The surface this nanobody covers is a run of exposed loops on a pentapeptide repeat-containing protein from Cyanophyceae, whose repeats stack into a regular helical coil. The covered patch is mostly polar: small serines and glycines, several acidic aspartates, an arginine or two, and a proline-containing stretch near the chain's end. All structures here are modelled, and every verdict on binding comes from a computed estimate of the interface, not from a measurement.

Target: MEAKEFLKRYASGARNFSGIELSGASLFNTKLSFINLSFADLSGADLRGGDLFGADLQSTNFRDANLAGVNLSRANLRGAKLYGADLRGANLRNARFVGIFYDPSTQFPDGFCPPAPPA

Starting binder: QVQLQESGGGLVQPGGSLRLSCAASGDISSILKIGWYRQSPGKQRELVATINRFGSTFHVYSVKGRFTISRENAKNAWYLQMNSLKPEDTGVYYCHASLLRGRESWGQGTQVTVSS

Structure prediction before any mutation:
């Protein structure tokens, strides 16, 4: 689904986008509070300055995505793939990030201590 | 479809410098990240540095402060500036592209030899 159609669906009240394919999508400054993007592919997506407050991002693929300045407060990031992702300035207050995957190129907000990788 | 062509390798003395170039053709808009990898004789190919479509860079610890990855969008080209070269930097250097939908492309490699 193209980003334009996705945003139109969200604006019309749709919230369940589990498994959606949005690789490389331009979603910067978008308001997506309480969205279900669990298992979605957002690899390489531009989400800078977006709002994902309370979003379900379980097992979402954010490889090489730009999440700088994103509001992730209360988001469920359990099992999210963050390899190479940029989260500088993101708001992670009360977010759940047990079992996130990351590598040395992942950029976390200042003062954030990522959990140990899953066993 | 993305094609990658490396250039700029050669023989250099310890402490010297080289600049590797990677030129891309084809579907450039599909490129999420460009990386430089190297392979020493008898060893596995290893990551050296990356730059993503947003300009964010990463360098492995062994080259940090000596190597700099960069891009020139007008030429669809990426560079690896290698300064303060050491014999342990000897190997074949490959340009790699991570593409949309999990696809990838590799260049043919360029030889870098650091010896007195």
């Amino acid at each position: 689904m193209e980003a334009k159609e996705f945003l139109k669906r969200y604006a019309s009240g749709a919230r369940n986008f589990s498994g959606i394919e949005l690789s490389g999508a331009s979603l910067f400054n978008t308001k997506l509070s309480f969205i279900n993007l669990s298992f979605a592919d957002l690899s390489g997506a531009d989400l800078r300055g977006g709002d994902l407050f309370g979003a379900d991002l379980q097992s979402t693929n954010f490889r090489d995505a730009n999440l700088a300045g994103v509001n992730l407060s209360r988001a469920n990031l359990r099992g999210a793939k963050l390899y190479g992702a940029d989260l500088r300035g993101a708001n992670l207050r009360n977010a759940r990030f047990v079992g996130i995957f990351y590598d040395p190129s992942t950029q976390f907000p200042d003062g954030f201590c990522p959990p140990a990788p899953p066993a | 479809q993305v094609q990658l062509q490396e250039s700029g390798g050669g023989l250099v003395q310890p402490g010297g410098s080289l600049r590797l170039s990677c030129a891309a053709s084809g579907d450039i808009s599909s490129i999420l990240k460009i990386g430089w990898y190297r392979q020493s004789p008898g060893k596995q190919r290893e990551l050296v540095a990356t730059i993503n479509r947003f300009g964010s860079t990463f360098h492995v610890y062994s080259v940090k402060g000596r190597f700099t990855i960069s891009r020139e969008n007008a030429k669809n080209a990426w560079y690896l500036q290698m300064n303060s070269l050491k014999p342990e930097d000897t190997g074949v250097y490959y340009c790699h592209a991570s593409l949309l939908r999990g696809r990838e492309s590799w260049g043919q490699g360029t030889q870098v030899t650091v010896s007195s």

Both chains are numbered sequentially from their first residue, so the nanobody numbers do not follow an antibody scheme.

In the starting model, all three binder loops (CDRs) take part. From CDR1, L32 lies against target S43 and G44, while K33 forms a salt bridge with target D64. From CDR2, the R53 side chain hydrogen-bonds to the backbone of target G24 and G44, F54 nestles among target G44, D46 and N66, S56 hydrogen-bonds to target Q107, and F58 rests on target P104 and S105. From CDR3, L100 covers target S23. This design is the current lead until a candidate is predicted to beat it.

The first candidate carries F54A + F58Y, both in CDR2. The interface with the target after these replacements is plausibly far less stable, so the current lead stays. F54 fills the space around target G44, D46 and N66, and F58 covers target P104 and S105. The model gives the variant no dependable placement, so its new contacts are unknown. Alanine probably leaves too little side chain at 54, though the pairing hides each replacement's share.

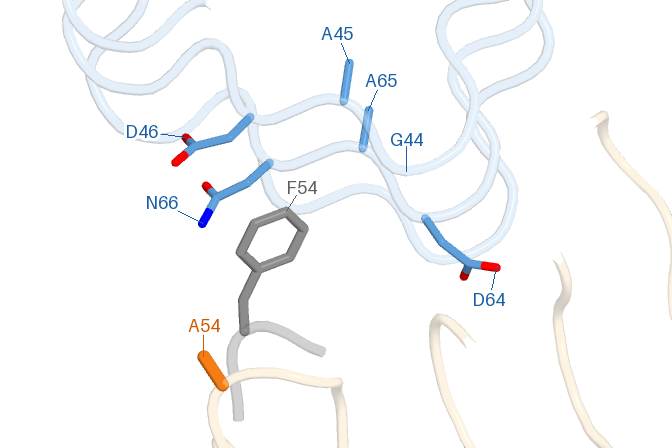
F54A in close-up, with the old side chain gray, the new one orange and target residues G44, A45, D46, D64, A65 and N66 blue. The close-ups each come from a single predicted structure, whose polar contacts are dashed; the text counts only contacts that most of the models share.

Next comes S56G + F58N, again in CDR2. Binding of this binder to the target, given S56G + F58N, is predicted to drop sharply, and the lead is unchanged. In the lead, S56 hydrogen-bonds to target Q107 and F58 sits on target P104 and S105. Glycine has no side chain to bond with, and asparagine is smaller and more polar than phenylalanine, so both losses may matter. The model cannot say which dominates.

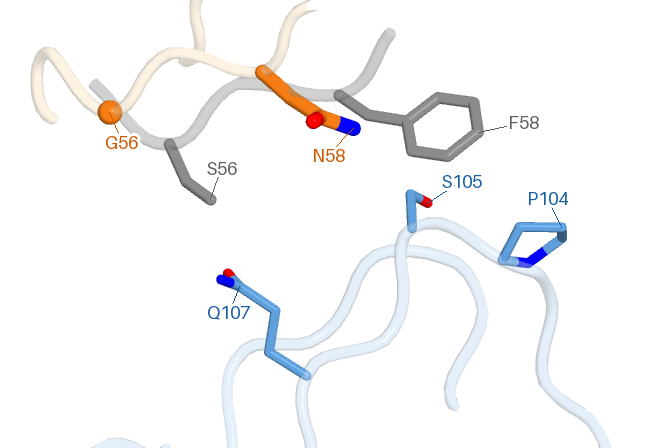
S56G and F58N in close-up, beside target P104, S105 and Q107.

The following candidate is L32F + L100F, one replacement in CDR1 and one in CDR3. The variant's affinity for the target is estimated to be much lower than that of the current lead, which is kept. L32 touches target S43 and G44; L100 touches target S23. Phenylalanine is bulkier than leucine, and one or both rings may be too large for these sites, but without a trustworthy modelled pose this remains a guess.

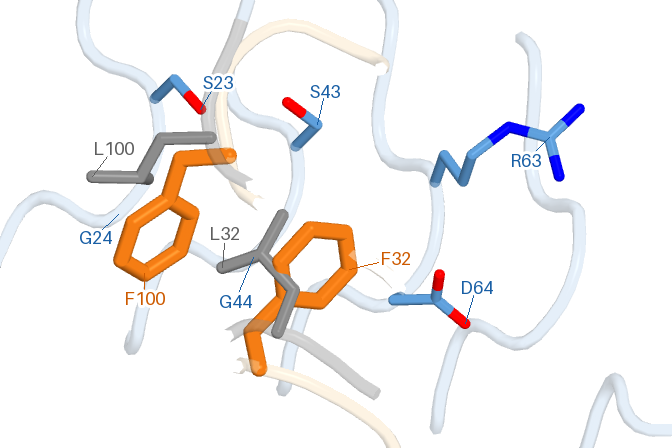
L32F and L100F in close-up, with target S23, G24, S43, G44, R63 and D64.

F54A returns in the next candidate, now with L100R in CDR3. In terms of binding the target, F54A + L100R presumably makes the binder far inferior to the current lead, so neither is carried forward. The pair alters the contacts with target G44, D46 and N66 and the one with target S23. Loss of the large side chain at 54 is again a plausible cause, but the result cannot show whether arginine at 100 is harmful.

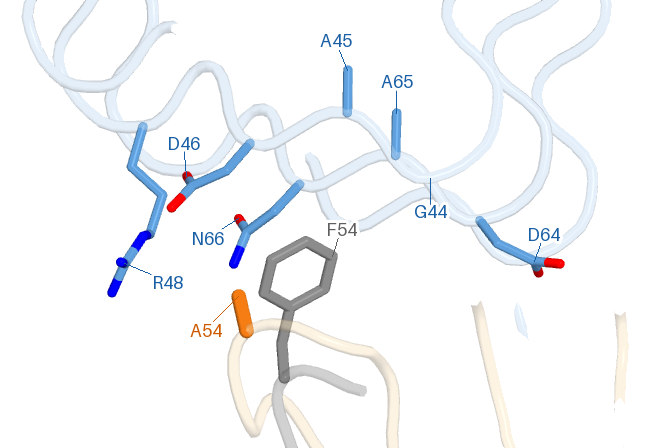
F54A in close-up, with target G44, A45, D46, R48, D64, A65 and N66.

F54K is tested alone. The interaction between the target and the F54K variant is predicted to suffer badly, and the lead stands. With a single replacement, the blame falls on position 54 itself. Lysine's positive charge might have been expected to suit nearby target D46, yet it apparently does not make up for the lost aromatic ring.

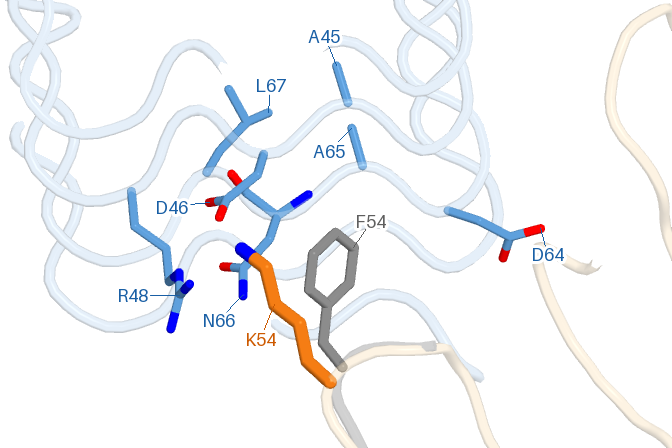
F54K in close-up, laid onto the earlier design's pose, with target A45, D46, R48, D64, A65, N66 and L67.

The next candidate is F54V + F58Y. The interface with the target after this pair is plausibly much less stable, and the current lead remains. Valine is hydrophobic like phenylalanine but much smaller, so it probably fills less of the space by target G44, D46 and N66. F58Y is present too, and its own effect on the contact with target P104 and S105 cannot be separated here.

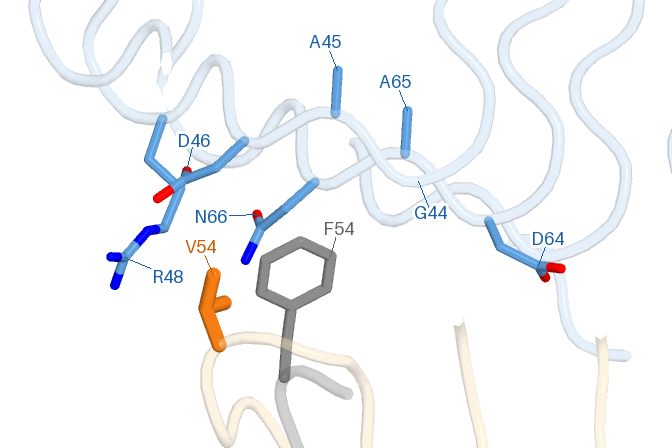
F54V in close-up, with target G44, A45, D46, R48, D64, A65 and N66.

F54R then stands alone. Binding of this binder to the target, given F54R, is expected to fall steeply; the lead is retained. Arginine is long and positively charged, and target D46 is acidic, but as with lysine, charge seems a poor substitute for a greasy ring in this spot.

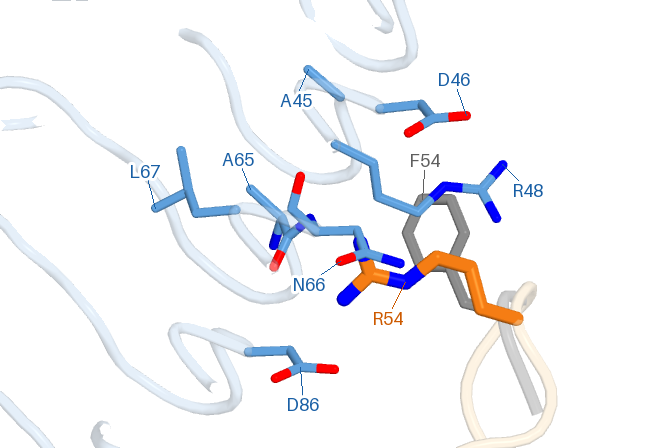
F54R in close-up, laid onto the earlier design's pose, with target A45, D46, R48, A65, N66, L67 and D86.

Another CDR2 pair follows: R53S + F54A. The variant's affinity for the target is estimated to be far below that of the current lead, which does not change. The R53 side chain bonds to the backbone of target G24 and G44, a reach that short serine is unlikely to match. Since F54A removes the neighbouring ring at the same time, the cost of losing R53 is not isolated.

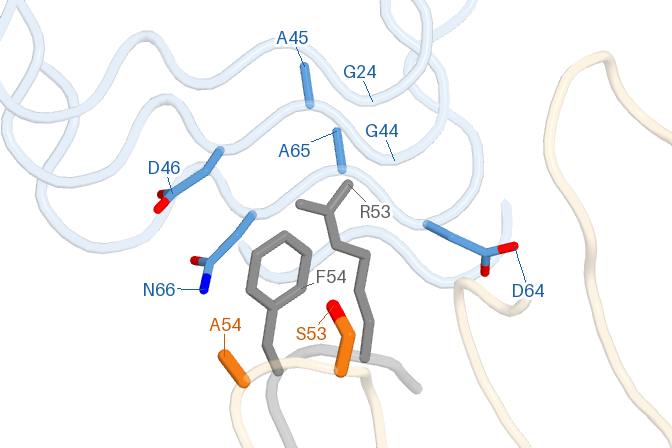
R53S and F54A in close-up, with target G24, G44, A45, D46, D64, A65 and N66.

F54T is again a single replacement. In terms of binding the target, it presumably makes the binder far inferior to the lead, which is kept. Threonine is small and partly polar, so it likely offers target G44, D46 and N66 much less contact than phenylalanine.

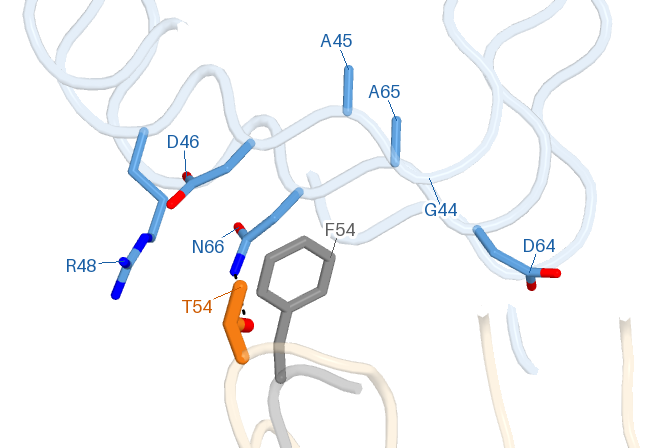
F54T in close-up, with target G44, A45, D46, R48, D64, A65 and N66.

The next candidate moves to residues beside the interface: T57P in CDR2 and E104Y in CDR3. The interaction between the target and the T57P + E104Y variant is predicted to be essentially unaffected, and the lead is not replaced. Neither original residue has a steady contact with the target, and neither newcomer gains one, which fits the level result.

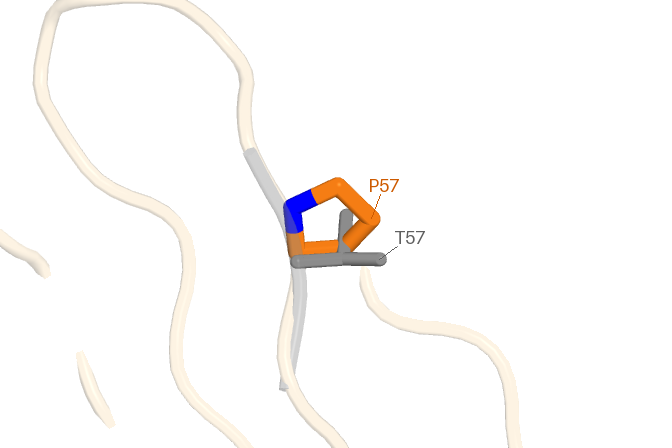
T57P in close-up, where no target residue is near enough to be drawn.

K33Q + F54K pairs CDR1 with CDR2. The interface with the target after these replacements is plausibly much less stable, leaving the lead in place. K33 forms a salt bridge with target D64, and uncharged glutamine cannot. That loss may contribute, but F54K is already predicted to be very damaging alone, so K33Q's share stays unknown.

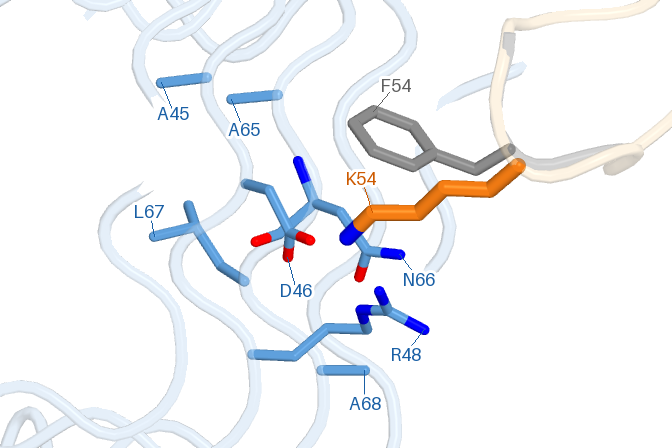
F54K in close-up, laid onto the earlier design's pose, with target A45, D46, R48, A65, N66, L67 and A68.

Next is F54H + R101K, in CDR2 and CDR3. Binding of this binder to the target, given this pair, is predicted to drop sharply, and the lead holds. Histidine keeps a ring, but a smaller and more polar one, perhaps a poorer match for the site at target G44, D46 and N66. R101 has only a marginal contact with target S23, though R101K cannot be cleared of blame.

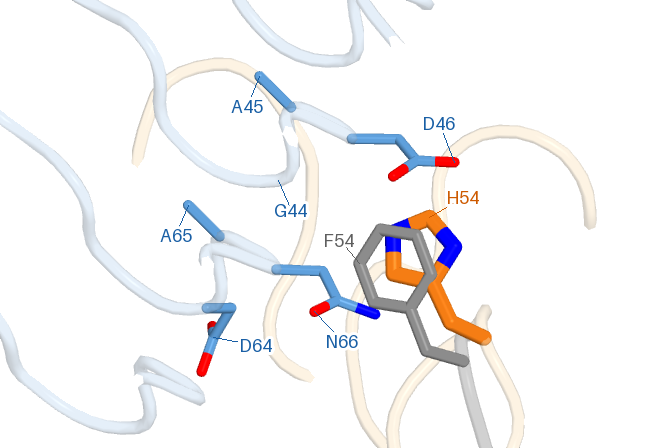
F54H in close-up, with target G44, A45, D46, D64, A65 and N66.

F58Y now appears with L100K in CDR3. The variant's affinity for the target is estimated to be higher than that of the current lead, so both replacements are carried forward. Y58 still rests on target P104 and S105, and K100 still covers target S23, while R53 loses its bond to the backbone of target G24. These contacts do not explain the gain. They do suggest that a ring suits 58 and that 100 tolerates a long, charged chain.

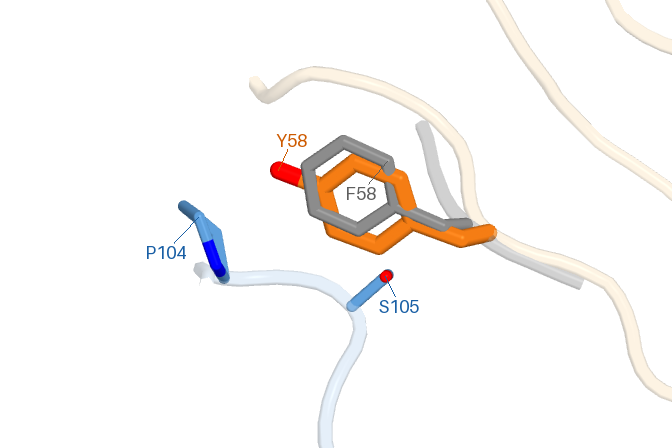
F58Y in close-up, beside target P104 and S105.

On this new lead, S98R is tried in CDR3. In terms of binding the target, S98R presumably makes the binder superior to the current lead, and it is kept. S98 has no steady contact with the target; R98 lies along target R63, and the backbone of R101 gains a hydrogen bond to target S23. Two positive charges close together should be unfavorable, so the added contact probably outweighs that cost.

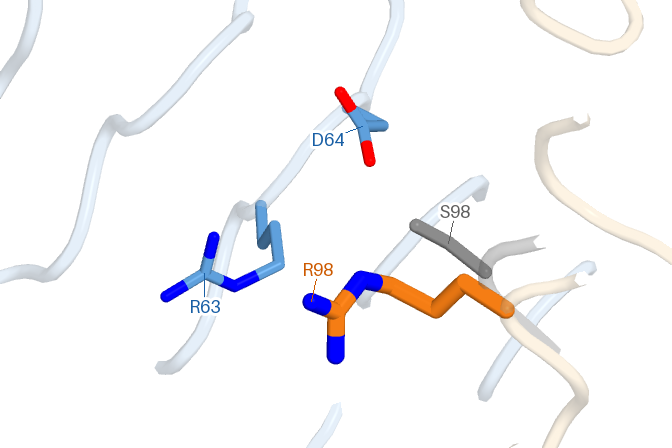
S98R in close-up, beside target R63 and D64.

L32I follows in CDR1. The interaction between the target and the L32I variant is predicted to be about the same as before, so it is not adopted. I32 keeps the contacts with target S43 and G44 and adds one with target D64. Leucine and isoleucine are similar in size and greasiness, which fits the small effect.

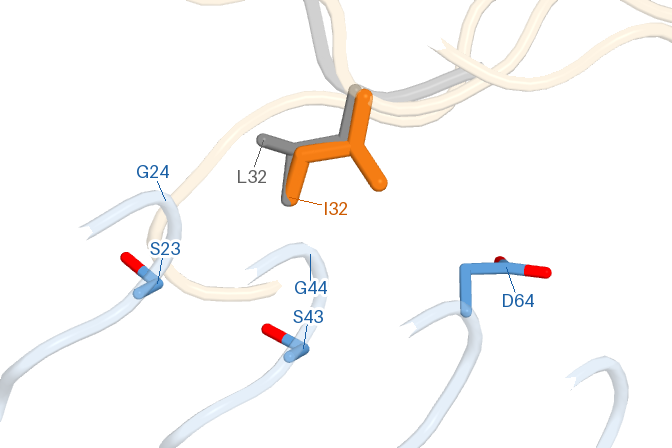
L32I in close-up, with target S23, G24, S43, G44 and D64.

N52E, in CDR2, is tested alone. The interface with the target after N52E is plausibly far less stable, and the lead stays. N52 only grazes target D64. Glutamate brings a negative charge towards that acidic residue, so repulsion is a likely reason.

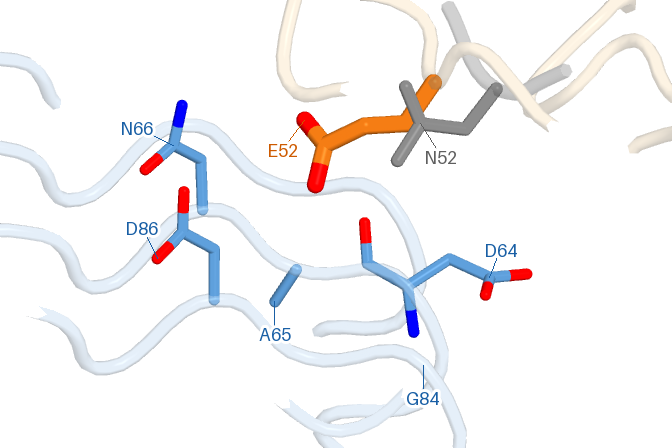
N52E in close-up, with target D64, A65, N66, G84 and D86.

L32I comes back together with S56L in CDR2. Binding of this binder to the target, given L32I + S56L, is predicted to rise, and both replacements join the lead. I32 touches target G44 and D64, while L56 lies firmly against target Q107, where S56 had made only slight contact in this lead. Since L32I alone came out level on the same lead, S56L probably supplies most of the gain, unless the two help each other.

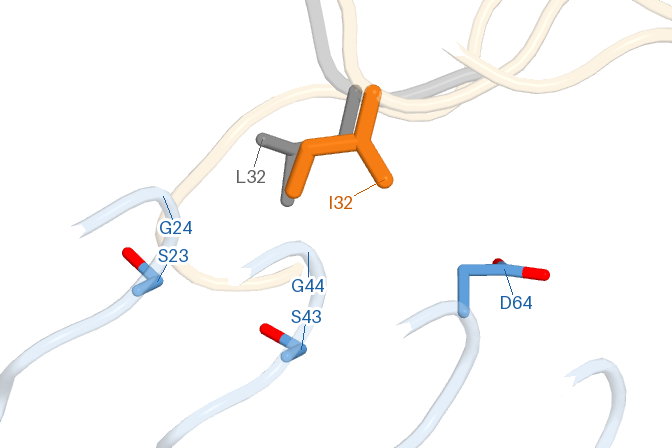
L32I in close-up, with target S23, G24, S43, G44 and D64.

That candidate is the overall best. It differs from the starting design by L32I, S56L, F58Y, S98R and L100K, and is predicted to bind far better, though confidence in its modelled interface is only moderate.

Final binder: QVQLQESGGGLVQPGGSLRLSCAASGDISSIIKIGWYRQSPGKQRELVATINRFGLTYHVYSVKGRFTISRENAKNAWYLQMNSLKPEDTGVYYCHARLKRGRESWGQGTQVTVSS

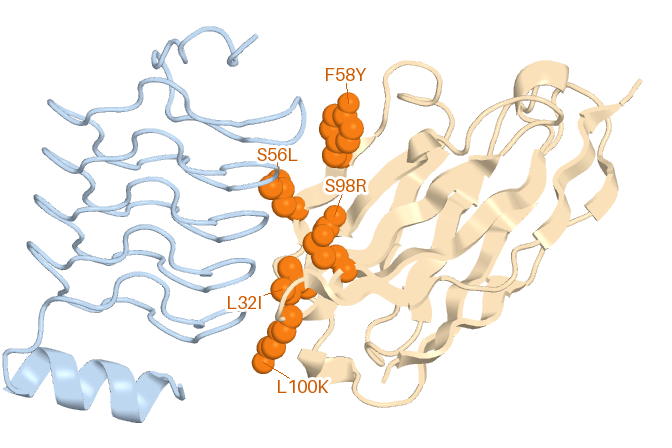
The whole final complex, with the target pale blue, the binder pale orange and the side chains that differ from the start shown as orange spheres.

What this target wants, as far as the predictions go, is first a phenylalanine at binder position 54, set among target G44, D46 and N66. Lysine, arginine and threonine each fail there alone, and alanine, valine and histidine fail in combinations. Position 58 favors an aromatic ring against target P104 and S105: tyrosine works in the best design, while asparagine is seen only in a failed pair. Position 56 appears to gain from a greasy side chain over target Q107.

Around acidic target D64, the predictions favor keeping K33 for its salt bridge and avoiding a negative charge at 52. At 32, a mid-sized aliphatic residue is enough; phenylalanine there is doubtful, though it was tested only alongside L100F. R53 is worth keeping for its bond to the backbone of target G44, although its replacement was never tested alone. In CDR3, arginine at 98 is favored despite its like-charged neighbor, target R63, and lysine is accepted at 100 beside target S23. The broad advice is to protect the ring at 54 first, then look for added contact at the edges of the interface.